# A nanobody against a DUF1653 protein, side chain by side chain

The target, a DUF1653 domain-containing protein from Saccharospirillum: MGVSVAVVKPGIYQHFKGPTYRVIGLSRHSETEAPLVVYQCLYGDFDLWVRPLESFESQAEWEGEIVERFKWIQPLSEADWLALGKALASDSFSDSSNSEV

The starting binder, a nanobody: QVQLQESGGGLVQAGGSLRLSCAASGNTISTYAMGWYRQAPGKEREFVAGIYRKDYTLYADSVKGRFTISRDNAKNTVYLQMNSLKPEDTAVYYCAVILGNGPPENPDDFYWGQGTQVTVSS

The predicted pose of the binder on its target:
């Protein structure tokens, strides 16, 4: 029996309720080794978050249909990667003066 | 509570232009994420364009170069200028605003407008 390797394609994703996110890829929790998807909210303070892979890949019931919880829309552009790099270089999550889109 | 009202939709020939407006009331939207989405019959509602703080913009690849999102904070209004329209742009267009922070499963501060129909004839 083969072993599946979890893969999360970087990109702009749309949650089934509407909001969009920059998804960077996978990481692992250093204590539990659980796979976590790293993403940035394209709203609010543009915070970076992590989410369990199983939850990220799960389906949802929406308006009587089974839909993808997060749908890949398009790859991250050069501008998206630049904004993520600036966000990762910031020393504060909620510092609006240093947040990059 | 914020209320969103879209306007500016209609029937246009392929290659034509329309400008959609989304007026907000009940809250100031100047620093929040605003977006335009569209839903064609039988399809899921899809992201079209977003405008964010510092007026950063993001476009779906399918509309880049043809559509422009902008915001007039004095009028509490977001616009979508749609040029070089194609029949596949036919859809109901919705604006939305996200007033809060946090992960997507808590959408208490995510609001939709009523939608405006855009029909592009070939």
């Amino acid at each position: 029996m083969g072993v599946s390797v979890a893969v999360v394609k970087p990109g702009i994703y749309q949650h089934f309720k509407g909001p969009t996110y920059r998804v960077i890829g996978l990481s692992r929790h250093s204590e539990t080794e659980a796979p976590l998807v790293v993403y940035q909210c394209l709203y609010g303070d543009f915070d970076l978050w992590v989410r369990p892979l199983e939850s990220f890949e799960s389906q949802a019931e929406w308006e009587g249909e089974i839909v993808e919880r997060f749908k890949w829309i398009q790859p991250l552009s050069e501008a998206d990667w630049l904004a993520l790099g600036k966000a990762l270089a910031s020393d504060s999550f909620s510092d609006s003066s240093n947040s990059e889109v | 509570q914020v209320q969103l009202q879209e306007s500016g939709g209609g029937l246009v020939q392929a290659g034509g232009s329309l400008r959609l407006s989304c007026a907000a009331s009940g809250n100031t939207i100047s620093t929040y994420a605003m977006g335009w989405y569209r839903q064609a019959p039988g399809k899921e509602r899809e992201f079209v364009a977003g405008i964010y703080r510092k007026d950063y913009t993001l476009y779906a690849d399918s509309v880049k170069g043809r559509f422009t999102i902008s915001r007039d904070n004095a009028k509490n209004t977001v616009y979508l200028q749609m040029n070089s329209l194609k029949p596949e742009d036919t859809a109901v267009y919705y604006c939305a605003v996200i007033l809060g922070n946090g992960p997507p499963e808590n959408p208490d501060d995510f609001y939709w407008g009523q939608g405006t129909q855009v029909t592009v004839s070939s």

The site centres on two target stretches, Gln14 to Tyr21 and Leu42 to Phe46, with Trp49, Arg51, Arg69 and Phe70 nearby. The nanobody meets it with its CDR loops and part of its framework. Numbering is sequential along each chain, with no antibody scheme applied.

All structures and effects on binding here are computed, not measured. Each trial mutates the binder and is compared with the baseline, the best design up to that point.

## Around the target's Tyr43

Trial 1, Arg53Tyr/Tyr59Ser/Pro107Asp, lowers predicted affinity relative to the starting design. In CDR2, Arg53 forms a salt bridge with target Asp45 and Tyr59 makes a backbone hydrogen bond to target Gln74, while Pro107 in CDR3 has no consistent partner. A neutral tyrosine cannot supply that salt bridge, but the variant's placement is too uncertain to locate the fault.

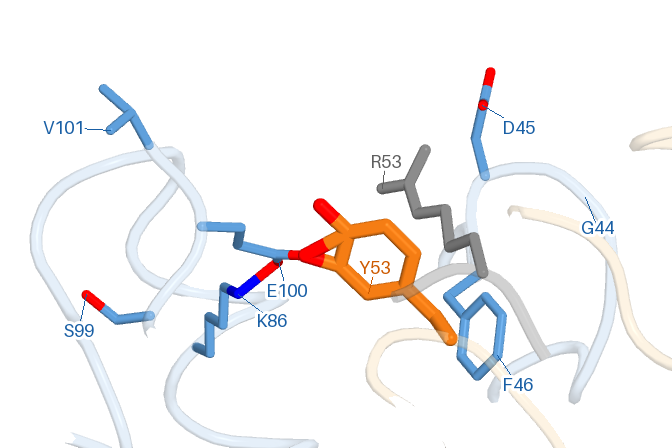
Arg53Tyr near target Asp45 and Phe46, with the old side chain gray, the new one orange and target residues blue. Throughout, dashed lines are the polar contacts of just the one model drawn; the description keeps to bonds found in a majority of the models.

In trial 2, under Ile98Val/Gly102Ile/Pro103Trp, the modelled interface becomes much weaker. In the baseline's CDR3, Ile98 rests against target Pro19 and Tyr43, Gly102 hydrogen-bonds through its backbone to target Tyr43, and Pro103 lies on target Trp49. No reliable arrangement emerges, perhaps because the loop cannot accommodate two bulky neighbours.

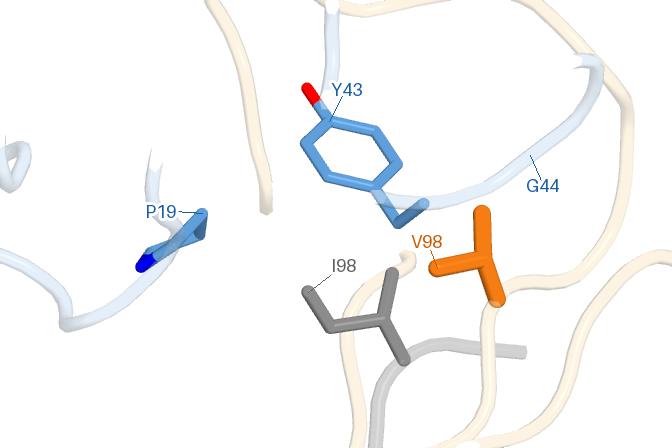
Ile98Val beside target Pro19, Tyr43 and Gly44.

In trial 3, owing to Pro103Ile alone, the predicted complex weakens sharply and has no well-defined geometry. Proline restrains the backbone while offering a compact ring to target Trp49. Isoleucine is hydrophobic too, so the loss probably reflects shape or loop rigidity.

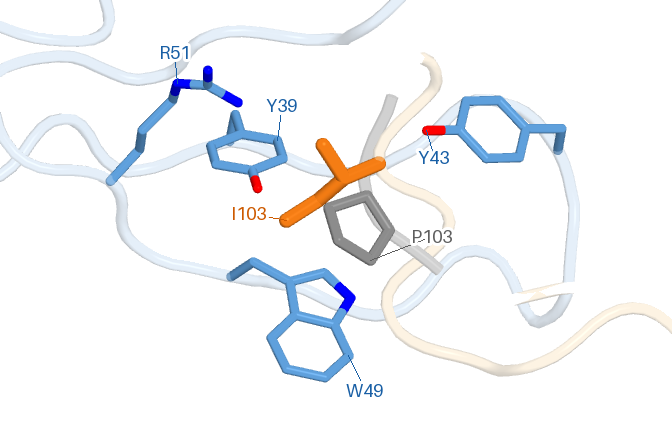
Pro103Ile among target Tyr39, Tyr43, Trp49 and Arg51.

## CDR2 and the neighbouring CDR3 loop

In trial 4, the interaction made by the Tyr56Phe/Asn101Ser/Gly102Arg variant gains a great deal of predicted strength. Tyr56, in CDR2, hydrogen-bonds to target Arg22 and touches target Val101. Phe56 instead settles against the target's helical Asp80, Ala83 and Leu84, along with Phe93. Binder Leu58 switches from target Ile12 to Asp80, and binder Tyr37 leaves target Gln14.

In CDR3, Ser101 only grazes the target, giving up Asn101's hydrogen bond to the target Asp45 backbone, while Arg102 keeps the backbone bond to target Tyr43. A ring without a hydroxyl plausibly suits the largely nonpolar helix patch, but the credit cannot be divided. All three mutations enter the baseline.

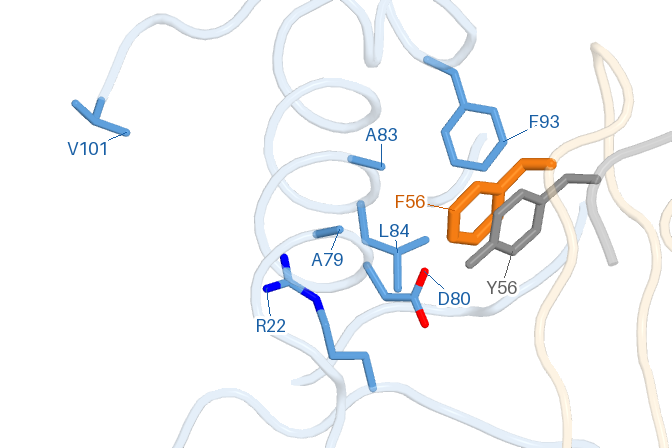
Tyr56Phe with target Arg22, Asp80, Ala83, Leu84, Phe93 and Val101.

In trial 5, the Tyr52Trp variant is probably a far weaker binder than the baseline. Tyr52, in CDR2, sits against target Leu42 and Phe46. Tryptophan keeps both, reaches target Tyr43 and hydrogen-bonds to the target Leu42 backbone. However, framework residues Arg45 and Phe47 lose their backbone bonds to target Gln14, and binder Phe56 leaves target Asp80. The larger ring seems to buy local contacts by unseating distant ones.

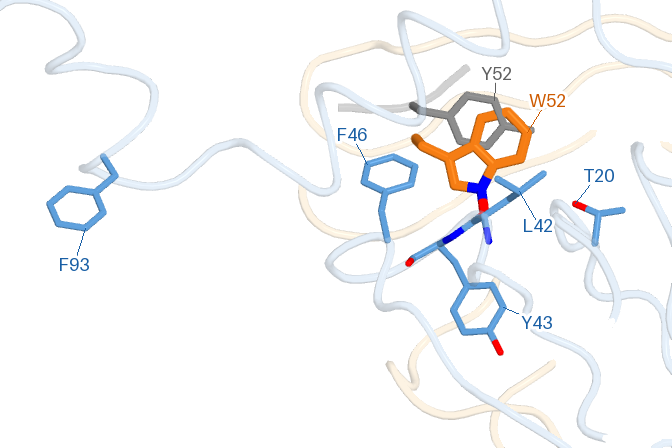
Tyr52Trp near target Leu42, Tyr43 and Phe46.

Trial 6, Tyr52His/Gly100Ala/Phe110Leu, greatly lowers predicted affinity. His52 retains target Phe46 but loses Leu42. In CDR3, Ala100 lacks glycine's faint contact with target Tyr43 and Gly44, while Leu110 meets target Pro19 as phenylalanine does. The binder shifts, bringing its Arg102 against target Trp49 and taking its Phe56 off the helix. The smaller, more polar histidine may seat CDR2 poorly, though it is not tested alone.

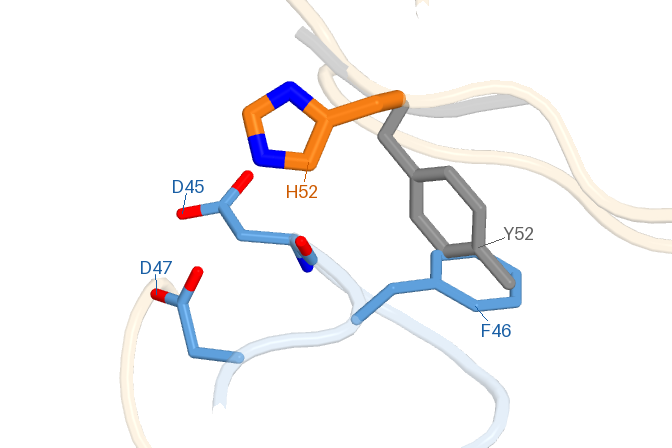
Tyr52His near target Asp45, Phe46 and Asp47, with the old binder laid onto the new pose.

In trial 7, under Tyr59Ser/Arg102Phe, the computed interface becomes much weaker, and the nanobody adopts a different orientation. Ser59 loses the backbone bond to target Gln74. Phe102 keeps the one to target Tyr43 and adds another to target Tyr21. A side chain can influence where its backbone lies, so even main-chain bonds may not survive a substitution.

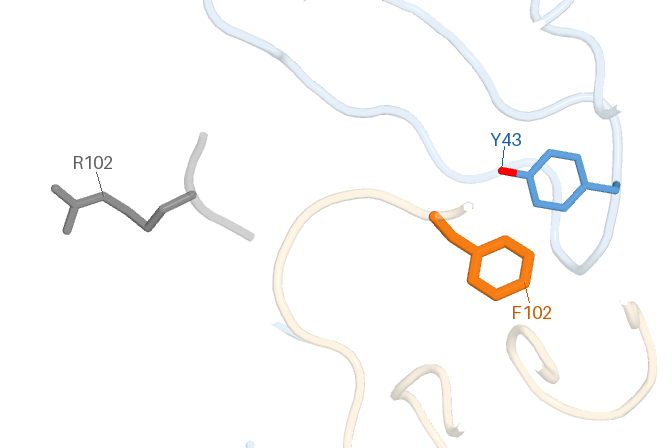
Arg102Phe beside target Tyr43, with the old binder laid onto the new pose.

In trial 8, owing to Arg53Ser/Leu58Gly/Ser101Glu, the modelled complex weakens severely and cannot be placed reliably. In this baseline, Arg53 touches target Phe46 and pairs with target Asp91, and Leu58 meets target Asp80. The mutations strip away both side chains and put a negative charge near target Asp45, and any of these changes could be costly.

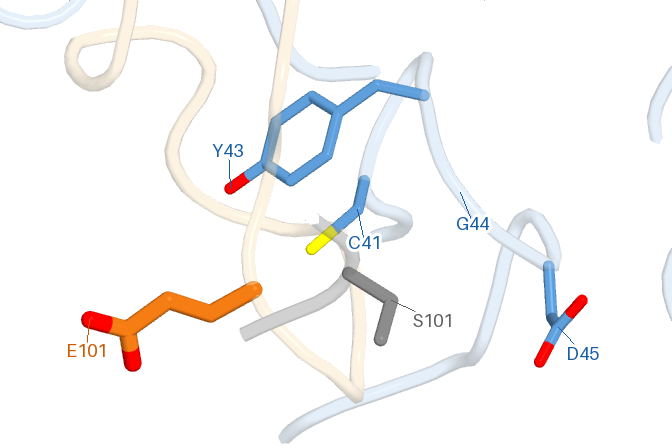
Ser101Glu near target Tyr43, Gly44 and Asp45, with the variant laid onto the earlier design's pose.

## CDR3 against the target's aromatic residues

In trial 9, the interaction made by the Ile98Val/Arg102Gly variant loses much of its predicted strength. Locally little changes: Val98 still meets target Pro19 and Tyr43, and Gly102 keeps its backbone bond. Farther away, binder Phe56 loses the helix, despite new contacts from binder Tyr37, Tyr52 and Lys54 to target Gln14, Thr20 and Ser97, respectively. The helix contact may therefore depend on CDR3 as well as on Phe56 itself.

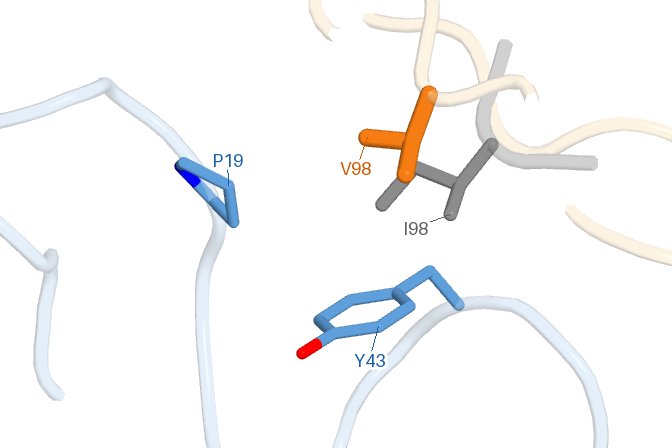
Ile98Val against target Pro19 and Tyr43.

In trial 10, the Pro103Leu variant is expected to be a much weaker binder than the baseline, and its position is unresolved. Leucine branches farther from the backbone than isoleucine does, yet it too is a poor substitute opposite target Trp49. This supports the inference that proline's ring matters.

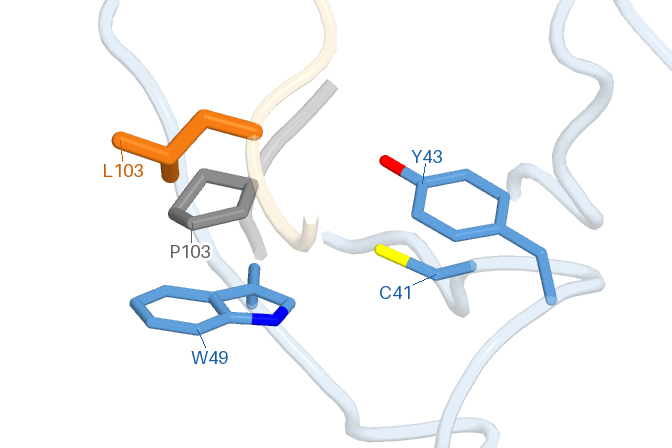
Pro103Leu near target Cys41, Tyr43 and Trp49.

Trial 11, Leu58Arg/Tyr59Phe/Pro104Ile, sharply lowers predicted affinity. Pro104 nestles among target Tyr21, Tyr39 and Phe70, and aromatic rings make good partners for proline. Losing that fit is a plausible cause, but the CDR2 residues facing target Asp80 and Gln74 change too, and there is no dependable structure to consult.

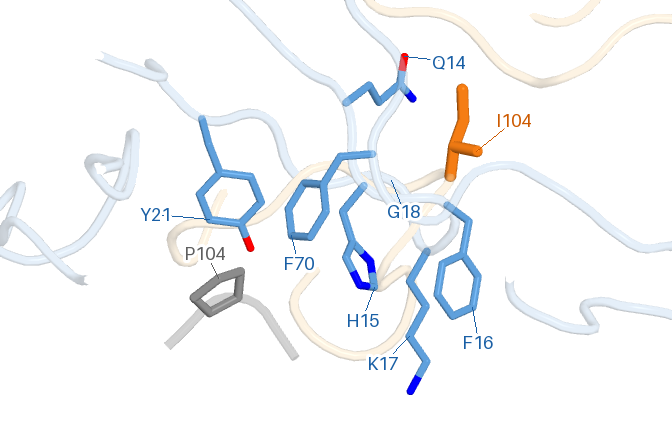
Pro104Ile near target His15, Tyr21 and Phe70, with the variant laid onto the earlier design's pose.

## The CDR2 face and the base of CDR3

In trial 12, under Tyr52His/Leu58Ile/Phe110Tyr, the predicted interface becomes far weaker. The mutations put more polar rings opposite target Leu42 and Pro19, and change the branching opposite target Asp80. Each looks modest, but together they leave the binding mode uncertain.

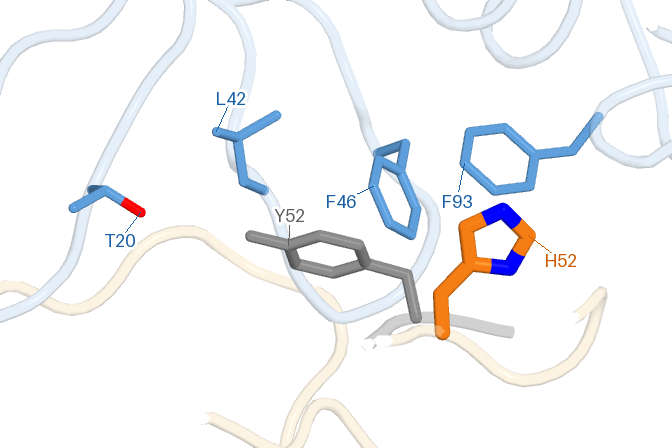
Tyr52His near target Leu42 and Phe46, with the variant laid onto the earlier design's pose.

In trial 13, owing to Tyr52Pro/Leu58Phe/Gly100Ala, the computed complex weakens greatly, with no convincing placement. Proline removes the aromatic ring that covers target Leu42 and Phe46, phenylalanine adds bulk by the helix, and alanine restricts CDR3. Their separate effects are unknown.

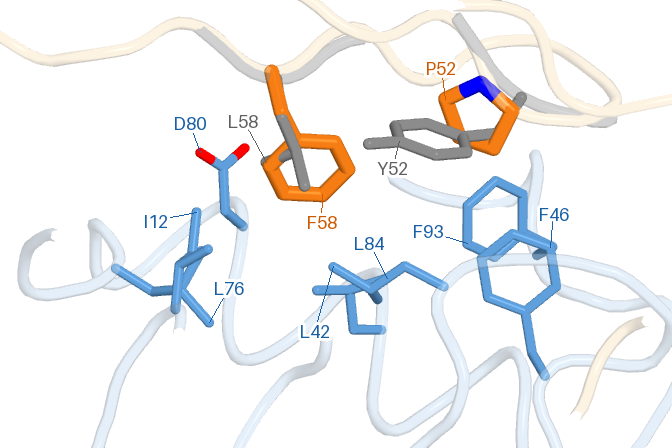
Tyr52Pro and Leu58Phe near target Leu42, Phe46 and Asp80, with the variant laid onto the earlier design's pose.

In trial 14, the interaction made by the Phe110Leu variant gains predicted strength over the baseline. Leu110 keeps phenylalanine's contact with target Pro19 and adds one with target Lys17, so a smaller aliphatic side chain may fit this edge better. The same mutation is part of trial 6, which shows how a group can conceal a useful change. Leu110 is carried forward.

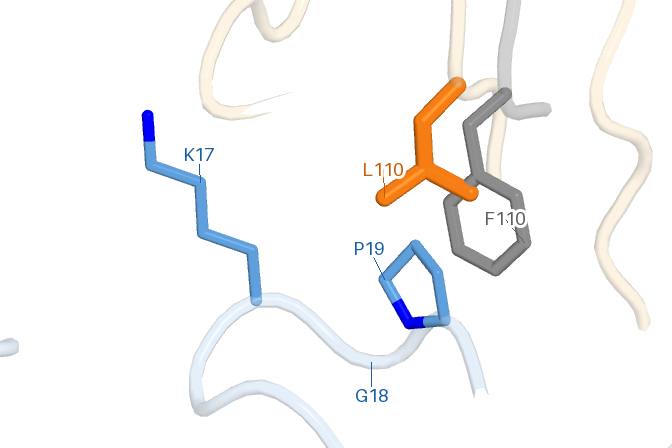
Phe110Leu beside target Lys17, Gly18 and Pro19.

## CDR3's charged residues and the helix edge

In trial 15, the Leu58Val/Arg102Leu variant is probably a much weaker binder than the new baseline. Arg102 now lies against target Trp49 as well as bonding to target Tyr43. Leucine lacks its reach and charge, and valine shortens the side chain facing target Asp80. The structure is too doubtful to tell these losses apart.

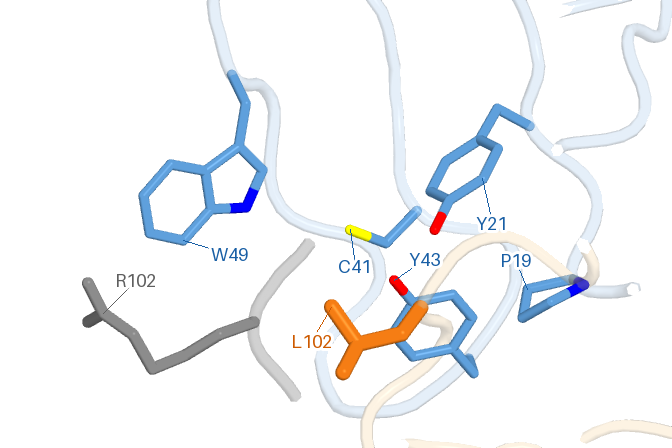
Arg102Leu near target Tyr43 and Trp49, with the variant laid onto the earlier design's pose.

Trial 16, Glu105Asp/Pro107Leu, raises predicted affinity. In CDR3, Asp105 preserves glutamate's hydrogen bonds to target His15 and Lys17 and its salt bridge to target Arg69. It also nestles against that arginine and pairs with target Arg51. Pro107 only brushes target Lys17, whereas Leu107 rests on target Tyr43.

Binder Pro104 regains target Tyr39, although binder Tyr37 loses its hydrogen bond to target Gly18 and binder Pro103 leaves target Cys41. The shorter acid may fit between the arginines, and leucine may usefully cover the aromatic ring, but neither is isolated. Both join the baseline.

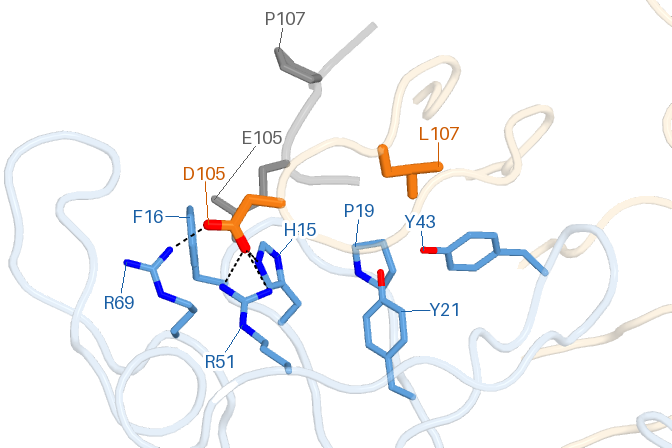
Glu105Asp and Pro107Leu with target His15, Tyr43, Arg51 and Arg69.

In trial 17, under Leu58Asn, the modelled interface becomes much weaker and its geometry unreliable. Although Leu58 touches the acidic target Asp80, a polar residue of similar size does not replace it. Every other substitution tried here also belongs to a much poorer variant, suggesting that both leucine's shape and its nonpolar character matter.

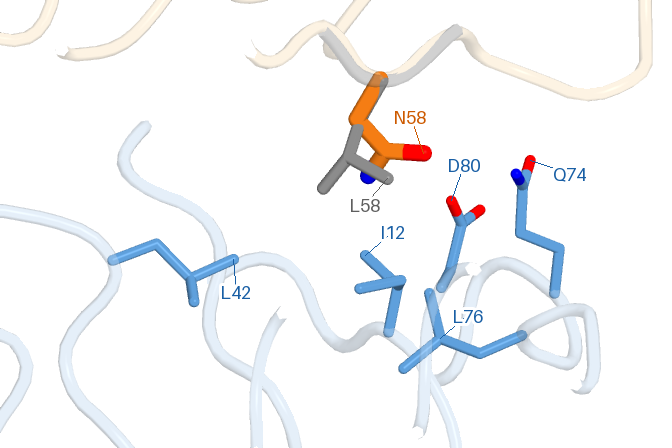
Leu58Asn near target Ile12, Leu76 and Asp80, with the variant laid onto the earlier design's pose.

In trial 18, owing to Ile98Trp/Gly100Tyr/Ser101Ile, the predicted complex weakens drastically. Ile98 already contacts target Pro19 and Tyr43, while Gly100 and Ser101 skim target Tyr43 and Gly44. Enlarging all three may crowd the loop, though no trustworthy arrangement is available to confirm it.

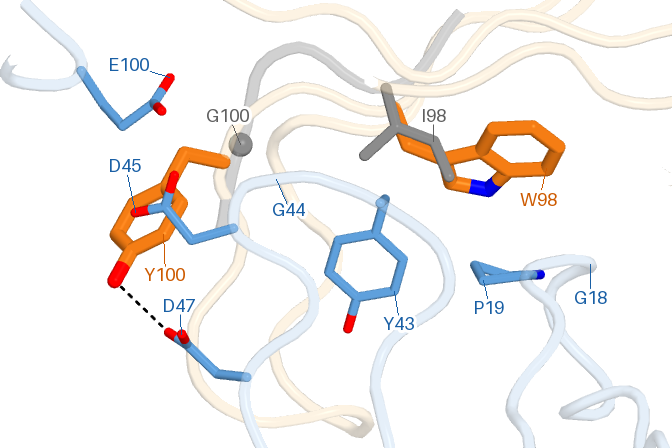
Ile98Trp and Gly100Tyr near target Pro19, Tyr43 and Gly44.

## What the target wants from a binder

The best design comes from trial 16 and carries Tyr56Phe/Asn101Ser/Gly102Arg/Glu105Asp/Pro107Leu/Phe110Leu. Its interface is confidently modelled, and it is predicted to bind far better than the starting nanobody.

Its sequence: QVQLQESGGGLVQAGGSLRLSCAASGNTISTYAMGWYRQAPGKEREFVAGIYRKDFTLYADSVKGRFTISRDNAKNTVYLQMNSLKPEDTAVYYCAVILGSRPPDNLDDLYWGQGTQVTVSS

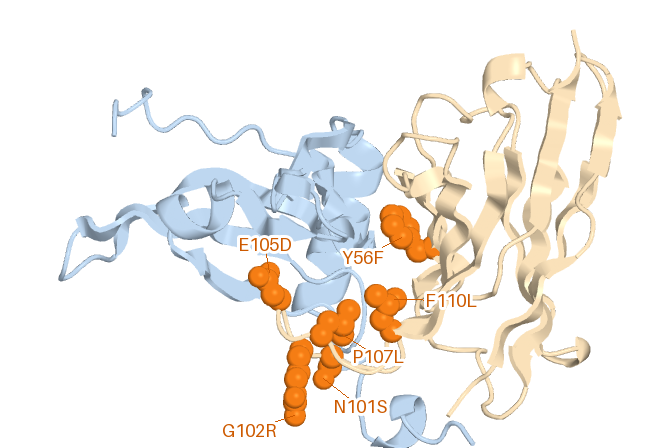
The whole final complex, with the target pale blue, the binder pale orange and side chains that differ from the start as orange spheres.

In CDR3, the predictions favor Pro103 against target Trp49, Pro104 in the target's aromatic cluster, and a short acid at 105 reaching target His15, Arg51 and Arg69. Aliphatic Ile98, Leu107 and Leu110 cover target Pro19 and Tyr43. Arg102 and small residues at 100 and 101 are also favored, although their evidence comes only from combined mutations.

In CDR2, the predictions favor Tyr52 on target Leu42 and Phe46, with nonpolar Phe56 and Leu58 against the helix. Backbone bonds from binder Arg45 and Phe47 to target Gln14, and from binder Tyr59 and Asp61 to target Gln74, complete the interface.

They disfavor replacing Pro103, enlarging Tyr52 and making position 58 polar. A new local contact is a poor trade in these models when Phe56 leaves the helix or the framework loses its hold on the target.